# Mutating a minibinder against holo-[acyl-carrier-protein] synthase

The target, holo-[acyl-carrier-protein] synthase from the Terrabacteria group: MKASPFRVGIDLVAVQQVRESLERYGQRYLQRIFTDDEQSYCLSLATAQAQIASLSARFAAKEATMKVLRIERGIDWRQIEVRRWPEGYCDLVLSGEAALLAQERGICTLSLSLSHEAEYATAIVIADFF

The starting binder: GKDLLEKFKNSNGLLYEIAKELMRAFQRLKKQGRLTKKIRKKLGNQAKAIIKALAKSLGFSKEDLEQFKEFLDALIQSFSDDDFFHH

Modelled complex:
């Protein structure tokens, strides 16, 4: 039986979990998990609920990507960035060790789907391989 | 369920991987007591959307897409009948 040329990661994050982390740790939490660009976009949204839901979706995307890369521990979460383009879509940009791992593992592209509502954020990440 | 998953294994590797990971995610969420009807539908619809977006570039057949939709509907339905008291 042959290995699939694809790998999929799916993650669901409670928005309340991210809200509680922000309340407890504040700016330190944001700077540990999210890039400056991610913070700039998410915190520009009109309401706290929208800000936290958008951050939660990015948290879920990072977790789903780590599953796809089979990252166990100890990676800088900011090396997995959700980038919003002027055209309105989002994709994943890898840097540092995350980018090196993706290259070593033969990952050709990463595709991302983000979704959120009041209580939960979800991400689906699809890797295809050379 | 599992019968439909086996059909994808030999016909479309991407659909197989998505189906497999959806089943794993549903099972994990159910074990955690977090698998509500809303979440099942949300994850299913999100999977349909990303498959539809990728079908054009990857050349999925109409039959594969219809079978995957049938799989998703069956998956969502089968987990709806397993709701129990949780404490």
């Amino acid at each position: 039986m042959k290995a699939s040329p694809f790998r999929v990661g799916i993650d669901l994050v409670a928005v309340q979990q991210v809200r509680e982390s922000l309340e407890r740790y504040g700016q330190r939490y944001l700077q540990r998990i999210f890039t400056d660009d991610e913070q700039s976009y998410c915190l520009s949204l009109a309401t706290a609920q929208a800000q936290i839901a958008s951050l939660s979706a990015r948290f879920a995307a990072k977790e789903a990507t780590m599953k796809v890369l089979r990252i166990e521990r100890g990676i800088d979460w900011r090396q997995i960035e959700v980038r919003r383009w002027p055209e309105g879509y989002c994709d994943l940009v890898l840097s540092g060790e995350a980018a090196l791992l993706a290259q070593e593992r033969g990952i050709c592209t990463l595709s991302l789907s983000l979704s959120h509502e009041a209580e939960y954020a979800t991400a689906i990440v699809i890797a295809d391989f050379f | 369920g599992k019968d439909l998953l086996e059909k994808f294994k030999n016909s479309n590797g991407l659909l197989y991987e998505i189906a497999k990971e959806l089943m794993r995610a549903f099972q994990r969420l159910k074990k955690q007591g977090r698998l509500t009807k809303k979440i099942r539908k949300k994850l299913g619809n999100q999977a349909k959307a990303i498959i539809k977006a990728l079908a054009k570039s990857l050349g999925f057949s109409k039959e594969d897409l219809e079978q995957f939709k049938e799989f998703l509907d069956a998956l969502i339905q089968s987990f709806s009948d397993d709701d129990f008291f949780h404490h």

The site is mostly β-strand. Binder helix 2 lies along the target's hydrophobic Phe6, Val8, Ile10 and Leu12, while helix 3 covers Ser113, Ser115, Glu117, Tyr120, Thr122, Ile124 and Ile126. Every structure and outcome here comes from computation, not from an assay.

## p.Lys42Asn

Binder Lys42 hydrogen-bonds to target Ser115 and rests against Glu117 and Thr122. Does asparagine here reduce predicted affinity?

No, it stays about level. Asn42 hydrogen-bonds to target Glu117 instead, which may offset the lost contacts.

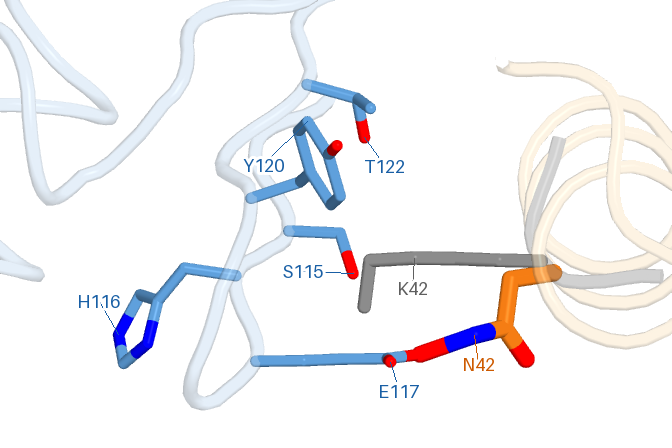
p.Lys42Asn near target Ser115, Glu117 and Thr122, with the old side chain gray, the new one orange and target residues blue. Only one of the repeated predictions is pictured each time, with dashes for its possible hydrogen bonds; the text counts only contacts that most of the models share.

## p.Ile50Tyr

Binder Ile50 sits against target Ser113 and Ile126. What would you anticipate from tyrosine?

A decline in predicted binding, with no reliable placement of the binder. The large phenol ring may not fit against the strands.

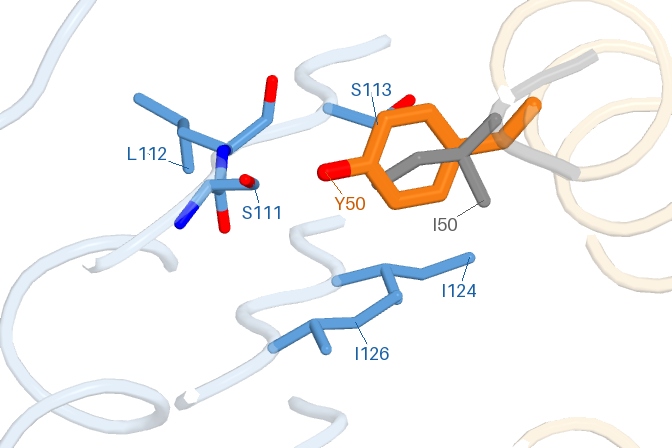
p.Ile50Tyr near target Ser113 and Ile126.

## p.Glu21Val, p.Lys38Asn and p.Lys42Asn

Binder Glu21 lies on target Val8 and Ile10, Lys38 forms a salt bridge with Glu117, and Lys42 bonds to Ser115. Is the triple mutant a worse binder than the running best?

Yes, it is predicted to bind worse, and its pose is uncertain. Asn42 alone is tolerated, so suspicion falls on the shorter residue 21 or the removed salt bridge.

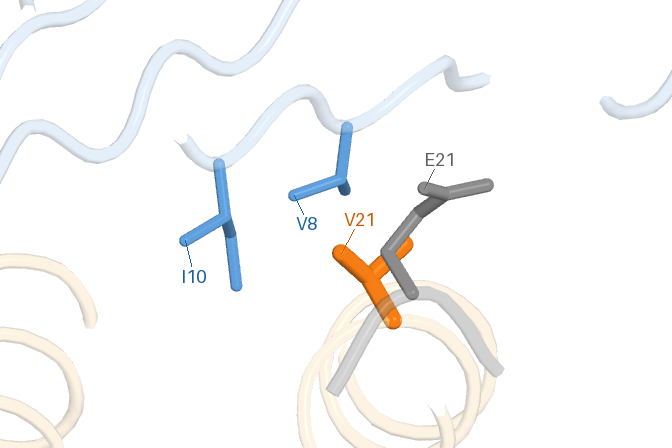
p.Glu21Val near target Val8 and Ile10.

## p.Lys9Gln, p.Leu14Ala and p.Ile50Arg

Binder Lys9 touches target Met1, Leu14 covers Phe6 and Ile126, and Ile50 meets Ser113 and Ile126. Do these mutations reduce predicted affinity?

Yes, and no convincing complex emerges. Trimming one hydrophobic neighbor of target Ile126 while charging another could be responsible.

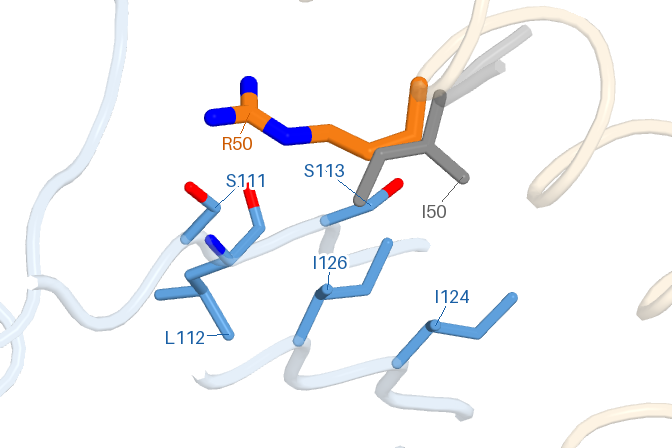
p.Ile50Arg near target Ser113 and Ile126.

## p.Gln46Asn, p.Ile50His and p.Leu72Ile

Binder Gln46 hydrogen-bonds to target Ser113 and Thr122, Ile50 touches Ser113 and Ile126, and Leu72 has no lasting target contact. What would you expect from this trio?

A predicted improvement, making this the running best. The binder shifts, Asn46 keeps the bond to target Thr122, and His50 bonds to both Ser113 and Thr122. A compact polar ring plausibly suits these hydroxyls, though this step does not isolate it.

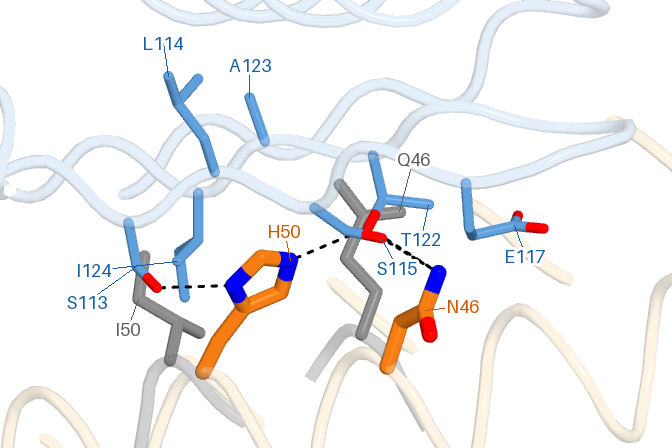
p.Ile50His and p.Gln46Asn near target Ser113 and Thr122, with the old binder laid onto the new pose.

## p.Leu54His

Binder Leu54 leans on target Ser113. Does histidine here make a worse binder?

Yes, far worse by prediction, with no dependable pose. This position may need leucine's shape or nonpolar character.

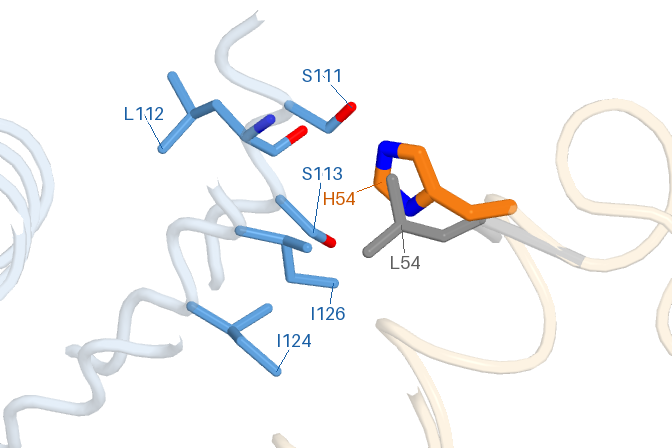
p.Leu54His near target Ser113, with the variant laid onto the earlier design's pose.

## p.Glu17Lys, p.Ile18Val and p.Lys38Arg

Binder Glu17 grazes target Ser4 and Val8, Ile18 contacts Val8, Ile124 and Ile126, and Lys38 now pairs with Glu119. Do these mutations lower predicted affinity?

Yes, sharply, leaving the pose unresolved. The charge reversal at 17 is the most drastic change chemically, but any of them could contribute.

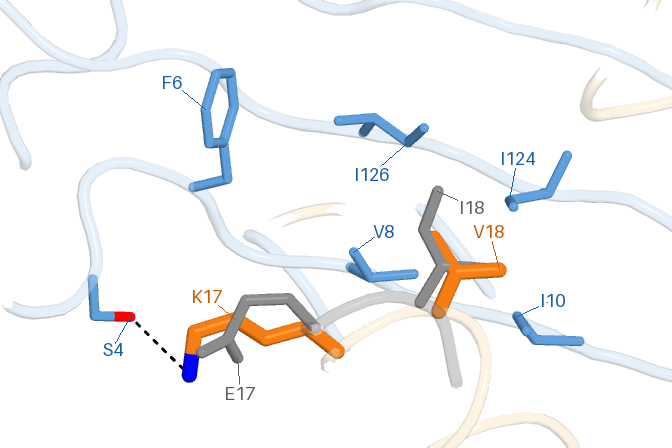
p.Ile18Val and p.Glu17Lys near target Ser4, Val8, Ile124 and Ile126.

## p.Lys38Phe and p.Leu54Ile

Binder Lys38 pairs with target Glu119, and Leu54 touches Ser113. What outcome would you anticipate from this pair?

A large predicted decline, without a trustworthy pose. Phenylalanine cannot form the salt bridge, and β-branched isoleucine may fit poorly at 54.

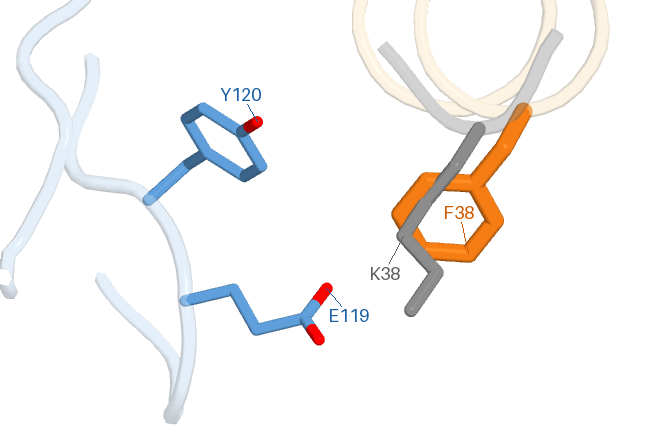
p.Lys38Phe near target Glu119 and Tyr120.

## p.Leu14Glu, p.Leu22Lys and p.Arg28Gly

Binder Leu14 covers target Phe6 and Ile126, Leu22 meets Ile10, and Arg28 sits near the like-charged Lys67. Is this variant worse than the running best?

Yes, it is predicted to bind far worse and finds no clear placement. Charges on the hydrophobic face, and a helix-loosening glycine, probably outweigh any relief from repulsion.

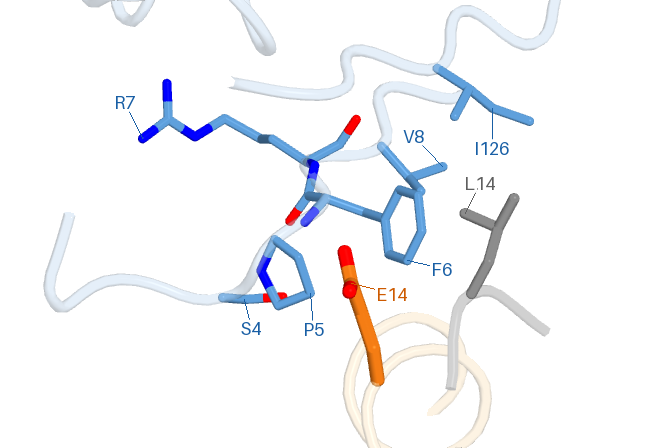
p.Leu14Glu near target Phe6 and Ile126, with the variant laid onto the earlier design's pose.

## p.Ile18Val and p.Ile39Val

Binder Ile18 contacts target Val8, Ile124 and Ile126, and Ile39 rests on Tyr120. Does shortening both reduce predicted affinity?

No, it rises greatly, and both valines carry forward. Val18 gives up target Ile126 and Val39 keeps Tyr120. The contacts do not explain the gain, though smaller side chains might let the helices seat more easily.

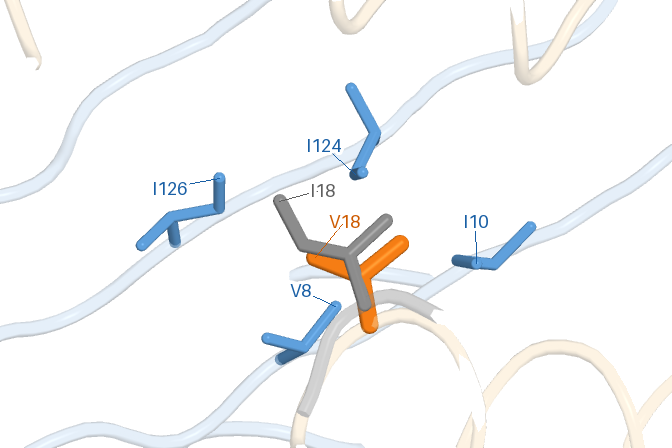
p.Ile18Val near target Val8, Ile124 and Ile126.

## p.Arg34Ile, p.His50Ile and p.His86Asn

Binder Arg34, in a loop, brushes target Leu12 and Ala14, His50 bonds to Ser113 and Thr122, and His86 makes no steady contact. What would you expect here?

A decline in modelled binding. The pose shifts, Ile34 reaches target Tyr120, and Ile50 lies against Ile124 and Ile126. Losing the histidine's hydrogen bonds is a likely cost, as is the broken salt bridge from binder Lys38 to target Glu119.

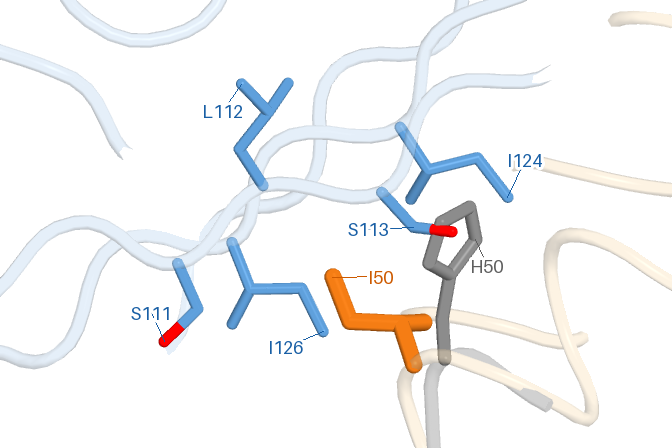
p.His50Ile near target Ser113, Ile124 and Ile126, with the old binder laid onto the new pose.

## p.Arg34Glu and p.His50Arg

Binder Arg34 skims target Leu12 and Ala14, while His50 bonds to Ser113 and Thr122. Does this pair make a worse binder?

Yes, much worse in the prediction. Glu34 has no steady contact, and Arg50 touches only target Ser113. Long, charged arginine seems unable to reproduce histidine's fit.

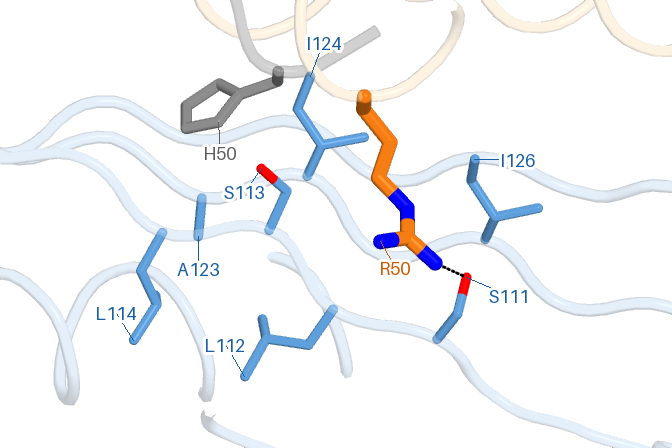
p.His50Arg near target Ser113 and Ile124.

## p.Glu17Arg, p.Leu22Ile and p.Arg34Ala

Binder Glu17 now rests on target Phe6, Leu22 on Ile10, and Arg34 lightly on Leu12 and Ala14. Do these mutations reduce expected affinity?

Yes, steeply. Arg17 adds a hydrogen bond to the target's Phe6 backbone, Ile22 keeps Ile10, and Ala34 loses touch. These contacts hardly explain the drop, although a positive charge at 17 again accompanies it.

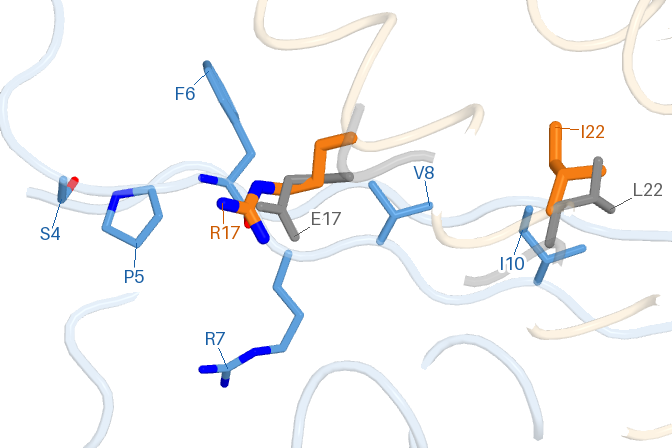
p.Glu17Arg and p.Leu22Ile near target Phe6 and Ile10.

## p.Gly13Ala and p.Lys42Leu

Binder Gly13 has no steady contact in the running best, while Lys42 pairs with target Glu117 and touches Tyr120. What would you anticipate from these mutations?

Better predicted binding, so both are kept. In a shifted pose, Ala13 meets target Pro5 and Phe6, and Leu42 spreads across Ser115, His116, Glu117, Tyr120 and Thr122. The added packing apparently outweighs the salt bridge, and alanine may also steady the helix.

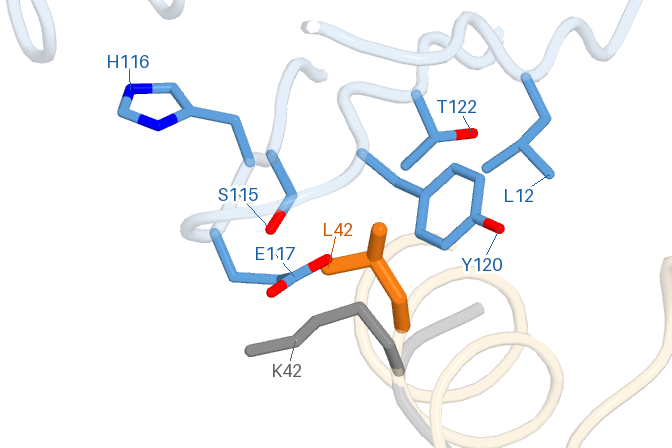
p.Lys42Leu near target Glu117, Tyr120 and Thr122, with the old binder laid onto the new pose.

## p.Leu29Ile, p.Lys38Arg and p.Asn46Glu

Binder Leu29 touches target Leu12, Lys38 pairs with Glu119, and Asn46 now bonds to Ser113's side chain and backbone. Is this variant worse than the running best?

No, it is predicted to bind about the same, and is not kept. Ile29 loses target Leu12, Arg38 pairs with both Glu117 and Glu119, and Glu46 bonds to Ser115 instead. Gains and losses may cancel.

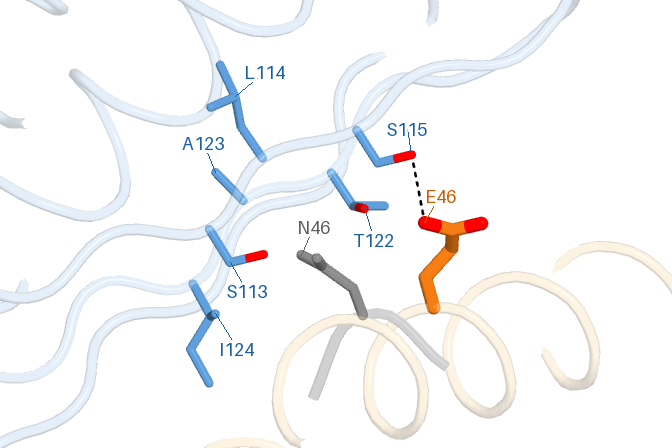
p.Asn46Glu near target Ser113, Ser115 and Thr122.

## p.Glu17Lys and p.Asn46Phe

Binder Glu17 now hydrogen-bonds to target Ser4 and rests on Phe6, and Asn46 bonds to Ser113. Does this pair lower predicted affinity?

Yes, by a wide margin. Lys17 only grazes the target. Phe46 packs broadly, from target Leu12 to Tyr120 and Thr122, but cannot replace asparagine's hydrogen bonds. Lost polar contacts at either position could be the cause.

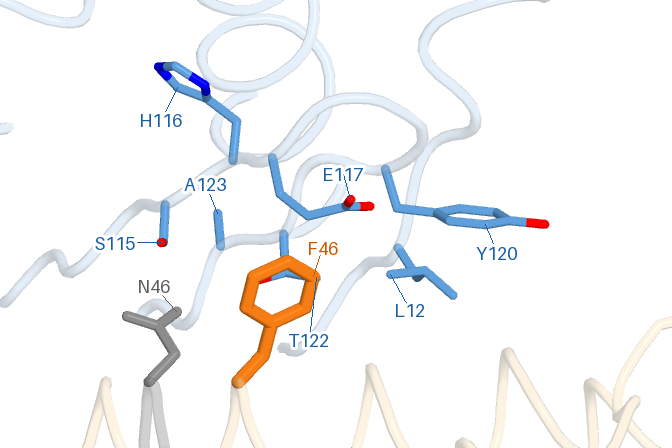
p.Asn46Phe near target Leu12, Tyr120 and Thr122.

## p.Arg34Ile

Binder Arg34 makes only glancing contact with target Leu12 and Ala14. What would you expect from isoleucine alone?

A predicted improvement, and it is kept. Ile34 brushes target Leu12 and Tyr120, while binder Arg28 gains a bond to the Ile10 backbone and Asn46 reaches Leu114, so the benefit may be indirect. This suggests that p.His50Ile caused the earlier decline when the two came together.

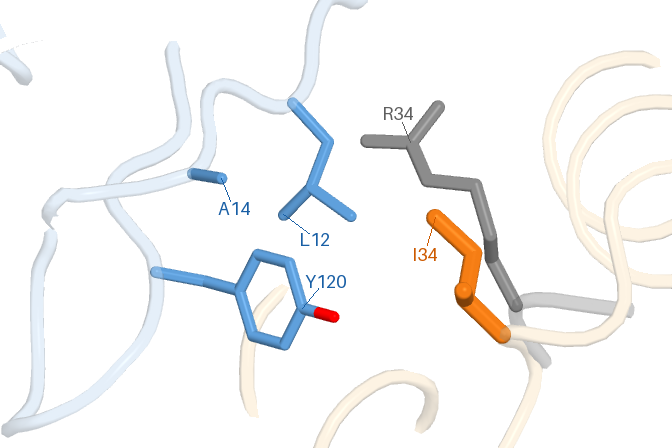
p.Arg34Ile near target Leu12, Ala14 and Tyr120.

## What this target wants

That step gives the best design overall, predicted to bind far better than the start: GKDLLEKFKNSNALLYEVAKELMRAFQRLKKQGILTKKVRKLLGNNAKAHIKALAKSLGFSKEDLEQFKEFIDALIQSFSDDDFFHH

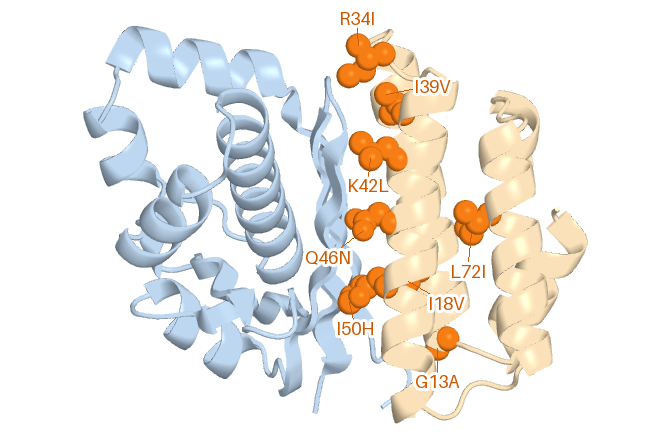
The final complex, with the target pale blue, the binder pale orange and side chains that differ from the start as orange spheres.

On binder helix 2, the predictions favor nonpolar Ala13, Leu14, Val18, Leu22, Ala25 and Leu29 along the target's stretch from Pro5 to Leu12, with Glu17 bonding to target Ser4. Around target Tyr120 and Thr122, they favor modest aliphatic side chains: the binder's Ile34, Val39, Leu42 and Leu43. Facing target Ser111 and Ser113, they favor hydrogen-bonding residues, namely binder Asn46 and His50, with Leu54 retained.

The predictions argue against tyrosine at binder position 50 and histidine at 54. On the weaker evidence of combined mutations, they also discourage positive charge at 17, charges at 14 and 22, an uncharged residue at 38, phenylalanine at 46 and arginine at 50.